# Designing a nanobody against a MoaD/ThiS family protein

The target is a MoaD/ThiS family protein from Thermoprotei.

Target sequence: MVVVKVFGYIADIVGWDEKSVDVKGEAELRELLESIVEQEKLVRIIELIGKGQAKILVNGVEASLSTIMQQGDEVAIIPLPSGG

Starting nanobody, numbered sequentially along the chain: QVQLQESGGGLVQAGGSLRLSCAASGRTDSTKGVGWFRQAPGKEREFVATIRLKADITYYTDSVKGRFTISRDNAKNTVYLQMNSLKPDDTAVYYCAAMAGPGSGSEDPDKYDYWGQGTQVTVSS

Folding the sequences together gives this model.
């Protein structure tokens, strides 16, 4: 099971603050997020990351959308204060 | 185009189990995911579970998590929903649906391009 947690105003964007998914094969973080986040909202999150207003952590370490997910991983999508 | 046919529904006592099947035929090589939805009398259709076929990424609505398991058999173009510890509240028509496009948001029925006709599941107390 991979747990995805979303924090701050990003939770308001996606409409939830935590979801869990299971992965048996090799899945990129992007593919995992596409299963639980609507396209328009995922595009917004990616834009926020590009502007330095959000980041994604996997097990507490900043990660890219191409990161290969494993069972037991925890994903956090967090807002960054410097983006204003 | 893709045709989907559900089977495996029926009448079962609370605490029992059923396994639903969703057999796909036609042009199935473009299918990216399969979901299960259900509709109880007088209620809107609700999301139950989904599987993305590339890496078997599965996701469940909270009320069935730990009780239901979605899986697939590539050789048969079939997706299964194993339903354990069934409750009267699980009584509904269960539909399978296939997502062919680059869709996201597996819970939204509008993201699914093809739908089966449904199979009735009735759980008696």
């Amino acid at each position: 099971m991979v747990v995805v947690k979303v924090f701050g105003y990003i939770a308001d964007i996606v409409g939830w603050d935590e979801k869990s998914v299971d992965v048996k094969g090799e899945a990129e973080l992007r593919e995992l997020l596409e299963s639980i986040v609507e396209q328009e909202k995922l595009v917004r999150i990616i834009e926020l990351i590009g502007k330095g207003q959000a980041k994604i952590l996997v097990n507490g370490v900043e990660a890219s959308l191409s990161t290969i997910m494993q069972q037991g991983d925890e994903v956090a999508i967090i807002p960054l204060p410097s983006g204003g | 185009q893709v045709q989907l046919q559900e089977s495996g529904g029926g009448l079962v006592q609370a605490g029992g189990s059923l396994r639903l099947s969703c057999a796909a035929s036609g042009r199935t090589d473009s299918t990216k995911g399969v979901g299960w939805f259900r509709q109880a009398p007088g209620k809107e259709r609700e999301f139950v579970a989904t599987i993305r076929l590339k890496a078997d990424i599965t996701y469940y609505t909270d009320s069935v998590k730990g009780r239901f398991t979605i899986s697939r058999d590539n050789a048969k173009n079939t997706v299964y929903l194993q339903m354990n510890s069934l409750k009267p509240d699980d009584t509904a028509v269960y539909y399978c649906a296939a997502m062919a496009g680059p869709g996201s948001g597996s819970e939204d029925p509008d993201k699914y391009d093809y739908w089966g006709q449904g199979t009735q599941v009735t759980v008696s107390s």

All structures and binding effects here are computed predictions, not measurements.

## The CDR2 loop

Problem: The nanobody's Lys54 forms a salt bridge with target Glu31, while its Ala55 makes backbone hydrogen bonds to target Lys24 and Gly25. What do the swaps Lys54Tyr and Ala55Asp do?

Solution: Predicted affinity decreases, and no reliable pose emerges. Removing a positive charge and adding a negative one probably suits this acidic patch poorly.

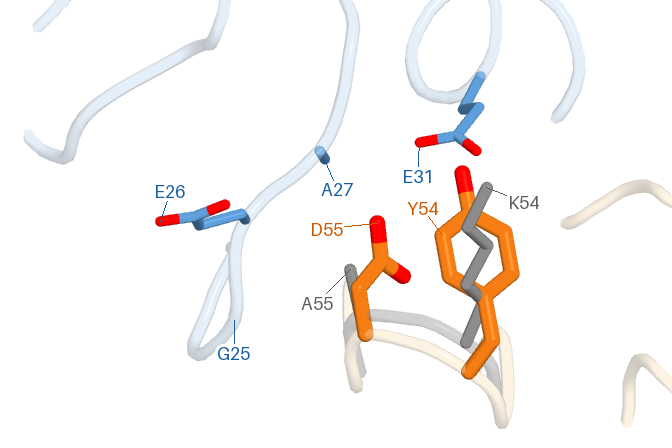
Lys54Tyr and Ala55Asp overlaid on the earlier pose near target Gly25, Glu26, Ala27 and Glu31, with old side chains gray, new ones orange and target residues blue. Only one of the repeated predictions is pictured each time, with dashes for its possible hydrogen bonds; a bond that most other predictions lack is treated as absent in the text.

Problem: Binder Thr58 pairs its backbone with target Asp22. How does Thr58Tyr fare?

Solution: It is expected to help, and this variant becomes the template, the design that further swaps build on. Tyr58 keeps the backbone bond and lies against target Asp22 and Lys24, so the ring probably adds useful contact area.

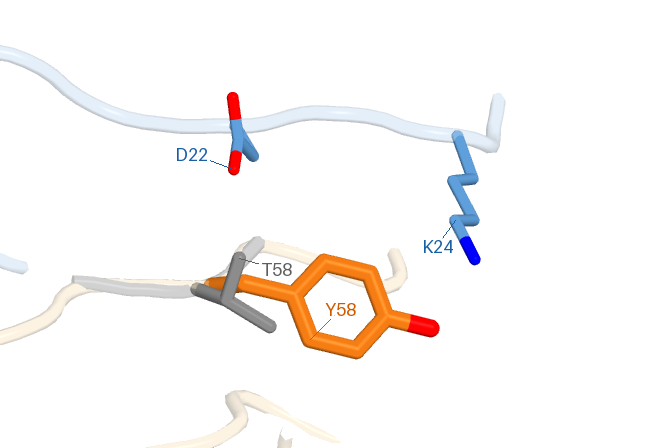
Thr58Tyr beside target Asp22 and Lys24.

## CDR3 and the target's helix

Problem: Binder Gly33, in CDR1, has no lasting target contact, and Gly105 makes a backbone hydrogen bond to target Glu34. What follows from Gly33Ala with Gly105Arg?

Solution: Predicted affinity increases, and both swaps enter the template. Arg105 trades the backbone bond for contact with target Ile36, Val37 and Glu38, while Ala33 stays off the interface. This variant alone cannot say which matters.

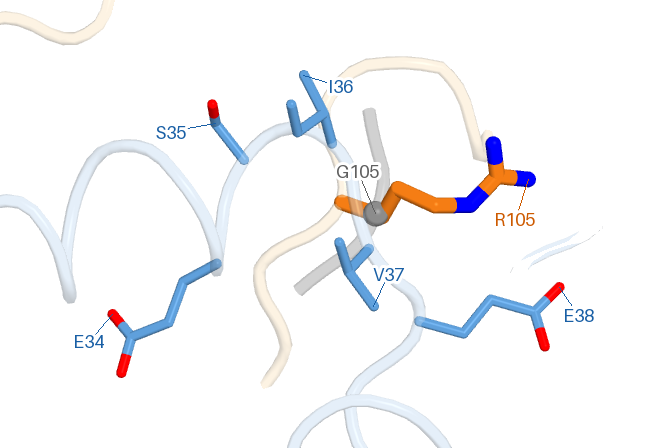
Gly105Arg beside target residues Glu34 through Glu38.

Problem: Binder Arg105 rests on target Ile36, Val37 and Glu38, and Glu107 forms a salt bridge with target Lys19. What about Arg105Ser plus Glu107Tyr?

Solution: The pair is expected to hurt badly. Ser105 regains the backbone bond to target Glu34, but Tyr107 only touches target Ile36. The missing salt bridge is a plausible cause, as are hydrogen bonds lost at binder Ser104 and Ser106.

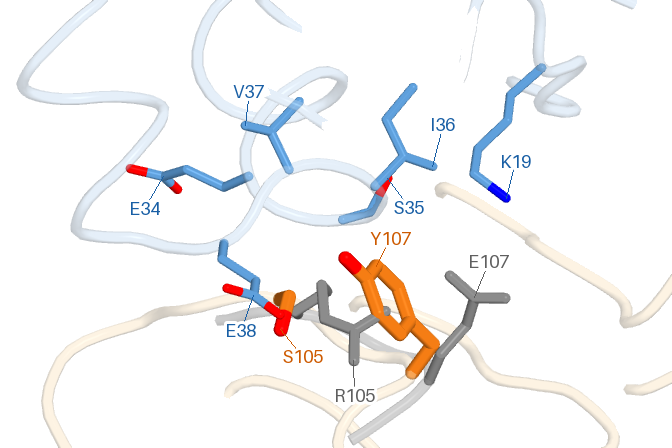
Arg105Ser and Glu107Tyr near target Lys19 and Glu34 through Glu38.

Problem: Binder Ser104 and Ser106 hydrogen-bond to the backbone of target Glu34 and Ser35, respectively. How do Ser104Arg and Ser106Asn perform?

Solution: Predicted affinity decreases sharply, with no dependable placement of the nanobody. Serine can bond to a backbone at very close range, and longer side chains may not fit.

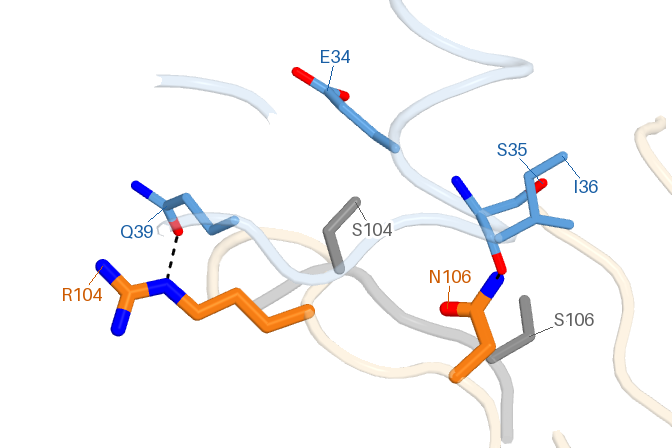
Ser104Arg and Ser106Asn near target Glu34, Ser35, Ile36 and Gln39.

## Positions 58 and 104

Problem: Binder Tyr58 lies against target Asp22 and pairs with its backbone. What does the reversal Tyr58Thr do in the current template?

Solution: It is expected to hurt greatly, and the pose becomes uncertain. This agrees with the earlier comparison: tyrosine probably covers target surface that threonine cannot reach.

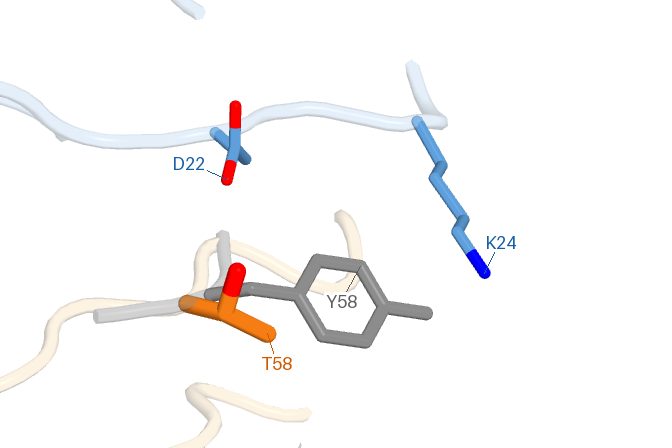
Tyr58Thr near target Asp22 and Lys24.

Problem: Binder Ser104 touches target Glu34 and hydrogen-bonds to its backbone. What is the effect of Ser104Tyr alone?

Solution: Predicted affinity decreases steeply, and no convincing complex forms. Tyrosine also has a hydroxyl, but probably holds it too far out to replace serine's.

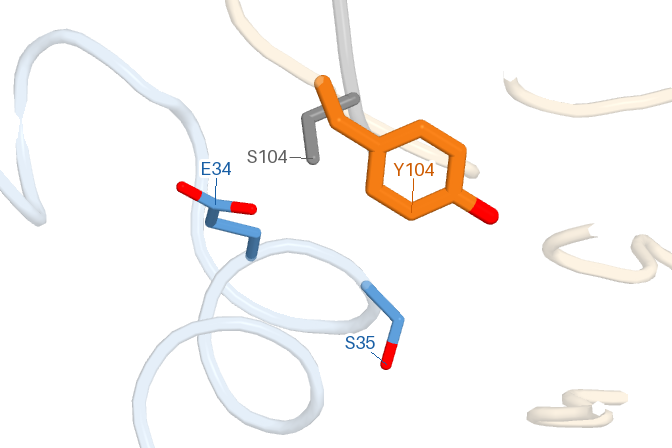
Ser104Tyr near target Glu34 and Ser35.

## CDR2 and its surroundings

Problem: Binder Ala55 touches target Ala27, and Ile57 touches target Ala27, Glu31 and Leu32. Binder Tyr59 hydrogen-bonds to target Lys19, and Ser104 to target Glu34. What comes of combining Ala55Phe, Ile57Leu, Tyr59Arg and Ser104Gly?

Solution: Together they are expected to hurt considerably. Phe55 and Leu57 reach more of the target, but Arg59 puts a positive charge beside target Lys19, and Gly104 has no hydroxyl to offer. Repulsion and lost hydrogen bonds may outweigh the extra packing.

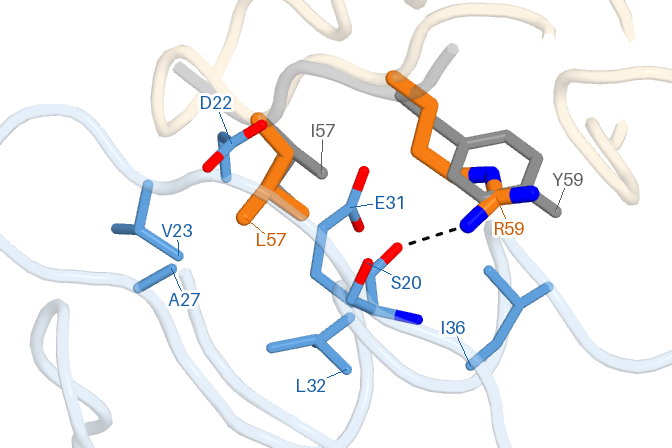
Ile57Leu and Tyr59Arg near target Ser20, Asp22, Val23, Ala27, Glu31, Leu32 and Ile36.

Problem: Binder Ala55 sits against target Ala27. What happens with Ala55Asn?

Solution: A large decrease in affinity is predicted, without a trustworthy pose. Aspartate and phenylalanine here also appeared in losing variants, suggesting that this spot prefers a small side chain.

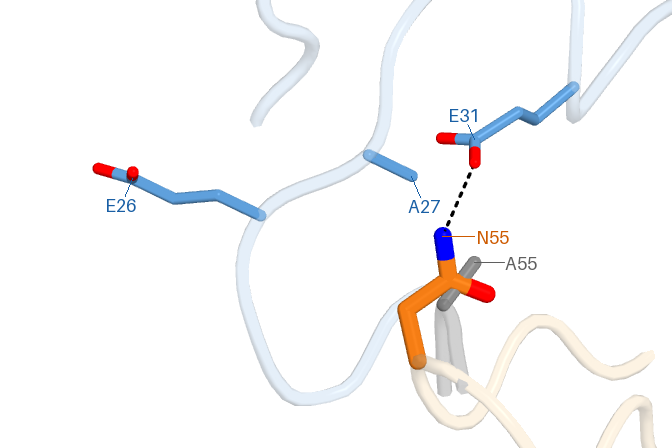
Ala55Asn near target Glu26, Ala27 and Glu31.

Problem: Binder Asp56 touches target Lys24 and bonds to its backbone, while Tyr59 hydrogen-bonds to target Lys19 and rests on target Ile36. How do Asp56Glu and Tyr59Gly fare?

Solution: They are expected to hurt severely, and the binding position is unresolved. Glu56 preserves the charge, whereas Gly59 removes both ring and hydroxyl. That makes Gly59 the likelier cause, though neither is tested alone.

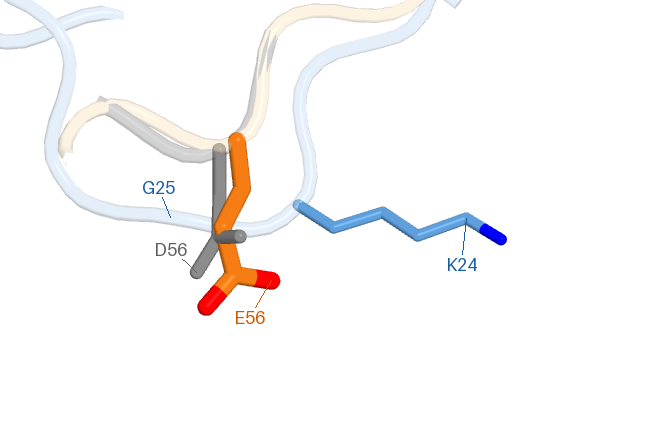
Asp56Glu near target Lys24 and Gly25.

Problem: Binder Ile57 nestles against target Ala27, Glu31 and Leu32, and Tyr58 against target Asp22. What do Ile57Ser and Tyr58Glu bring?

Solution: Predicted affinity decreases markedly, with no credible pose. Serine gives up hydrophobic bulk, and glutamate would bring a negative charge near target Asp22. Either could be responsible.

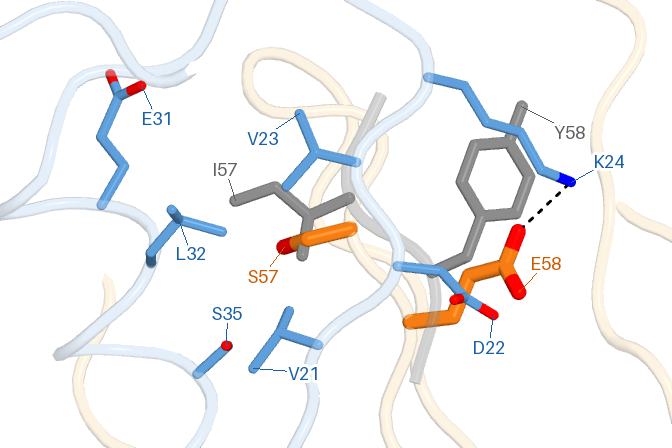
Ile57Ser and Tyr58Glu near target Val21 through Lys24, Glu31, Leu32 and Ser35.

## The CDR3 turn

Problem: Binder Arg105 contacts target Ile36, Val37 and Glu38. What does Arg105Gly do?

Solution: This swap is expected to help and joins the template. Gly105 makes backbone hydrogen bonds to target Glu34 and Val37, and binder Arg52 gains a salt bridge to target Glu34. Glycine probably lets the loop hug the helix. The earlier paired gain therefore seems to come from Ala33, for reasons the contacts do not reveal.

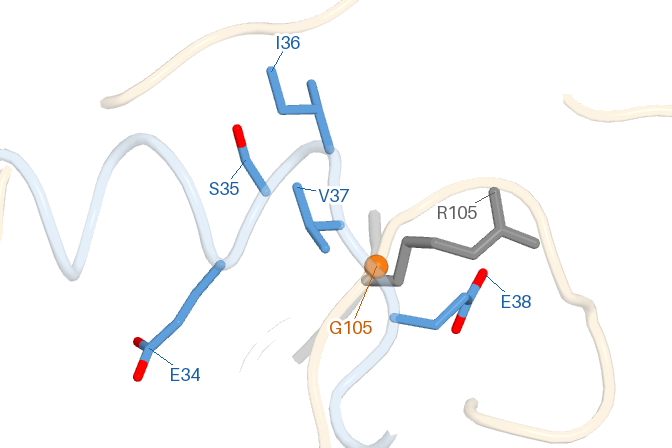
Arg105Gly beside target residues Glu34 through Glu38.

Problem: Binder Ser104 now touches target Glu34 and Gln39 and hydrogen-bonds to the backbone of target Val37 and Gln39. How does Ser104Tyr fare next to Gly105?

Solution: Predicted affinity decreases. The ring contacts target Glu34, Glu38, Gln39 and Leu42, but both hydrogen bonds disappear, along with binder Arg52's salt bridge. Added surface apparently fails to repay them.

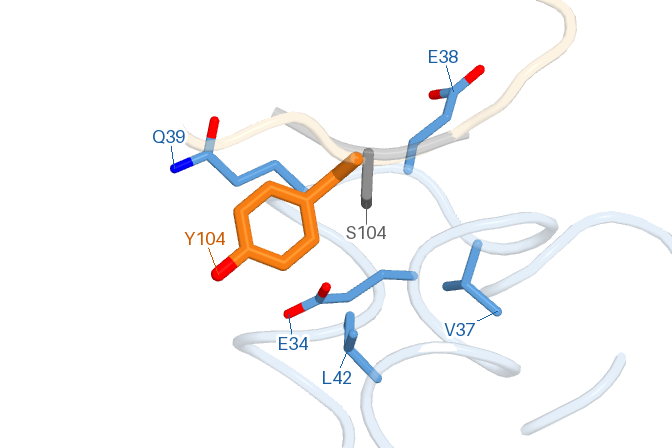
Ser104Tyr beside target Glu34, Val37, Glu38, Gln39 and Leu42.

## Across both loops

Problem: Binder Arg52 and Lys54 form salt bridges with target Glu34 and Glu31, respectively. Binder Tyr58 covers target Asp22 and Lys24, and Gly103 grazes target Gln39. What results from Arg52Glu, Lys54Met, Tyr58His and Gly103Leu?

Solution: The set is expected to hurt heavily and yields no reliable pose. Stripping two positive charges and facing the acidic helix with a glutamate is a likely reason, although no swap is isolated.

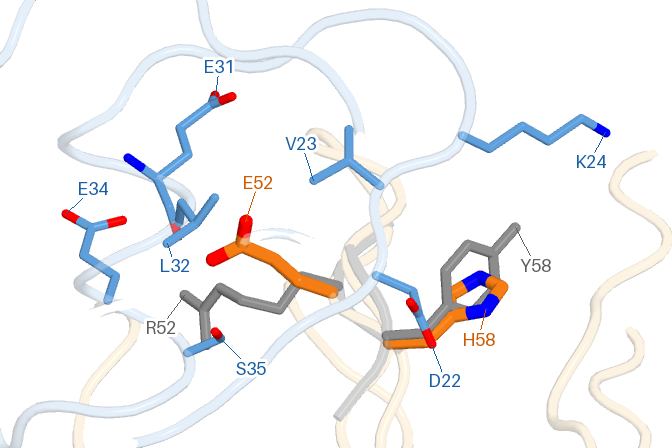
Arg52Glu and Tyr58His overlaid on the earlier pose near target Asp22 through Lys24, Glu31, Leu32, Glu34 and Ser35.

Problem: Binder Gly103 only brushes target Gln39, while Ser104 bonds to the backbone of target Val37 and Gln39. What about Gly103Lys with Ser104Thr?

Solution: Predicted affinity increases, so both are carried forward. Thr104 keeps serine's hydrogen bonds, Lys103 hardly meets the target, and binder Arg52 loses its salt bridge. The contacts do not explain the gain, though extra positive charge may suit this acidic surface.

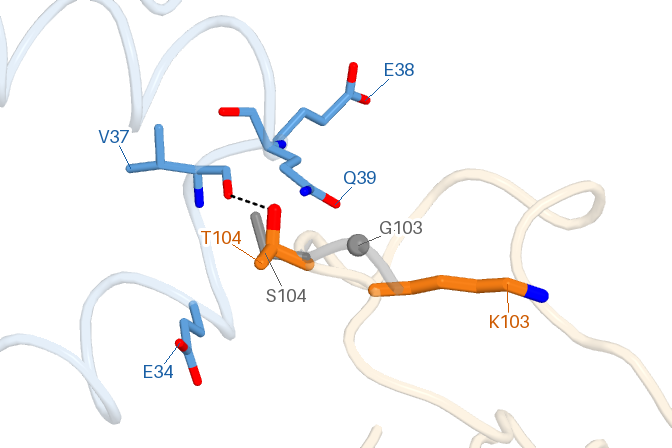
Gly103Lys and Ser104Thr near target Glu34, Val37, Glu38 and Gln39.

Problem: Binder Leu53 and Pro109 have no lasting target contacts, Tyr58 lies along target Asp22, Val23 and Lys24, and Asp108 sits near the like-charged target Glu38. How do Leu53Phe, Tyr58Arg, Asp108Ser and Pro109Glu perform?

Solution: They are expected to help, and all four enter the template. Arg58 keeps the backbone bond to target Asp22 and the contact with target Lys24, while Phe53 and Glu109 stay off the interface. Ser108 may relieve repulsion, but the credit cannot be divided.

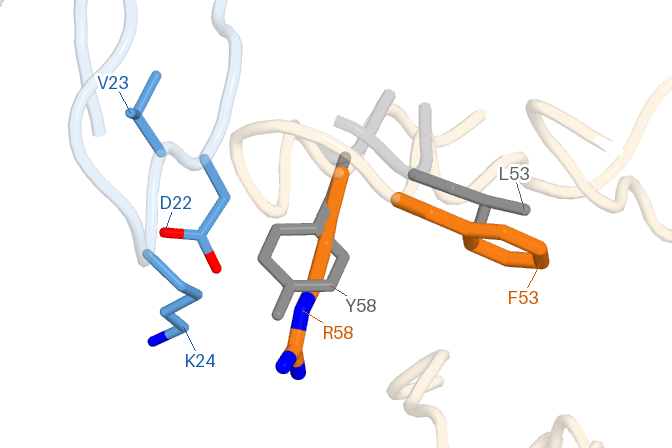
Leu53Phe and Tyr58Arg, shown with target Asp22, Val23 and Lys24.

## What this target wants

That last variant is the best overall, with predicted affinity far above the start. It carries Gly33Ala, Leu53Phe, Thr58Arg, Gly103Lys, Ser104Thr, Asp108Ser and Pro109Glu.

Final sequence: QVQLQESGGGLVQAGGSLRLSCAASGRTDSTKAVGWFRQAPGKEREFVATIRFKADIRYYTDSVKGRFTISRDNAKNTVYLQMNSLKPDDTAVYYCAAMAGPKTGSESEDKYDYWGQGTQVTVSS

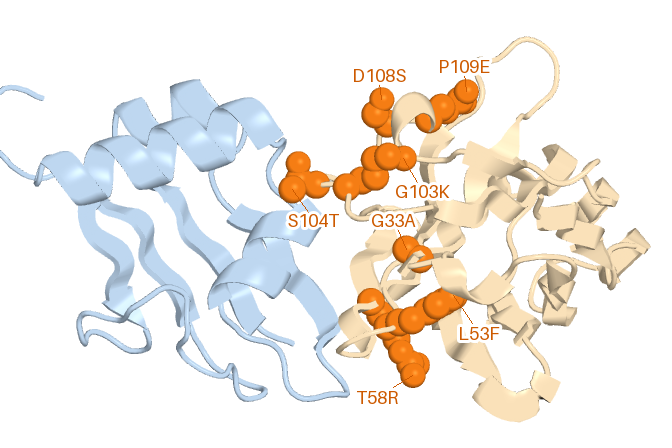
The whole final complex, with the target pale blue, the binder pale orange and side chains that differ from the start as orange spheres.

The predictions favor a CDR2 whose backbone pairs with target Asp22, Lys24 and Gly25. They prefer small alanine at binder position 55, and tyrosine over threonine at 58, where arginine also appears to fit. The best design retains hydrophobic Ile57 against target Ala27 and Glu31, and Tyr59 against target Lys19 and Ile36, though neither is changed alone.

In CDR3, they favor a compact turn that hydrogen-bonds to the target's backbone: serine or threonine at 104, glycine at 105 and, less certainly, serine at 106. Alanine at binder position 33 seems to help indirectly.

Charges in the modelled complex are complementary, with binder Lys54 meeting target Glu31, binder Glu107 meeting target Lys19, and binder Lys111 meeting target Glu38. The predictions argue against bulk at binder positions 55 and 104 and, more tentatively, against acidic side chains facing the target's glutamates or positive ones beside its Lys19.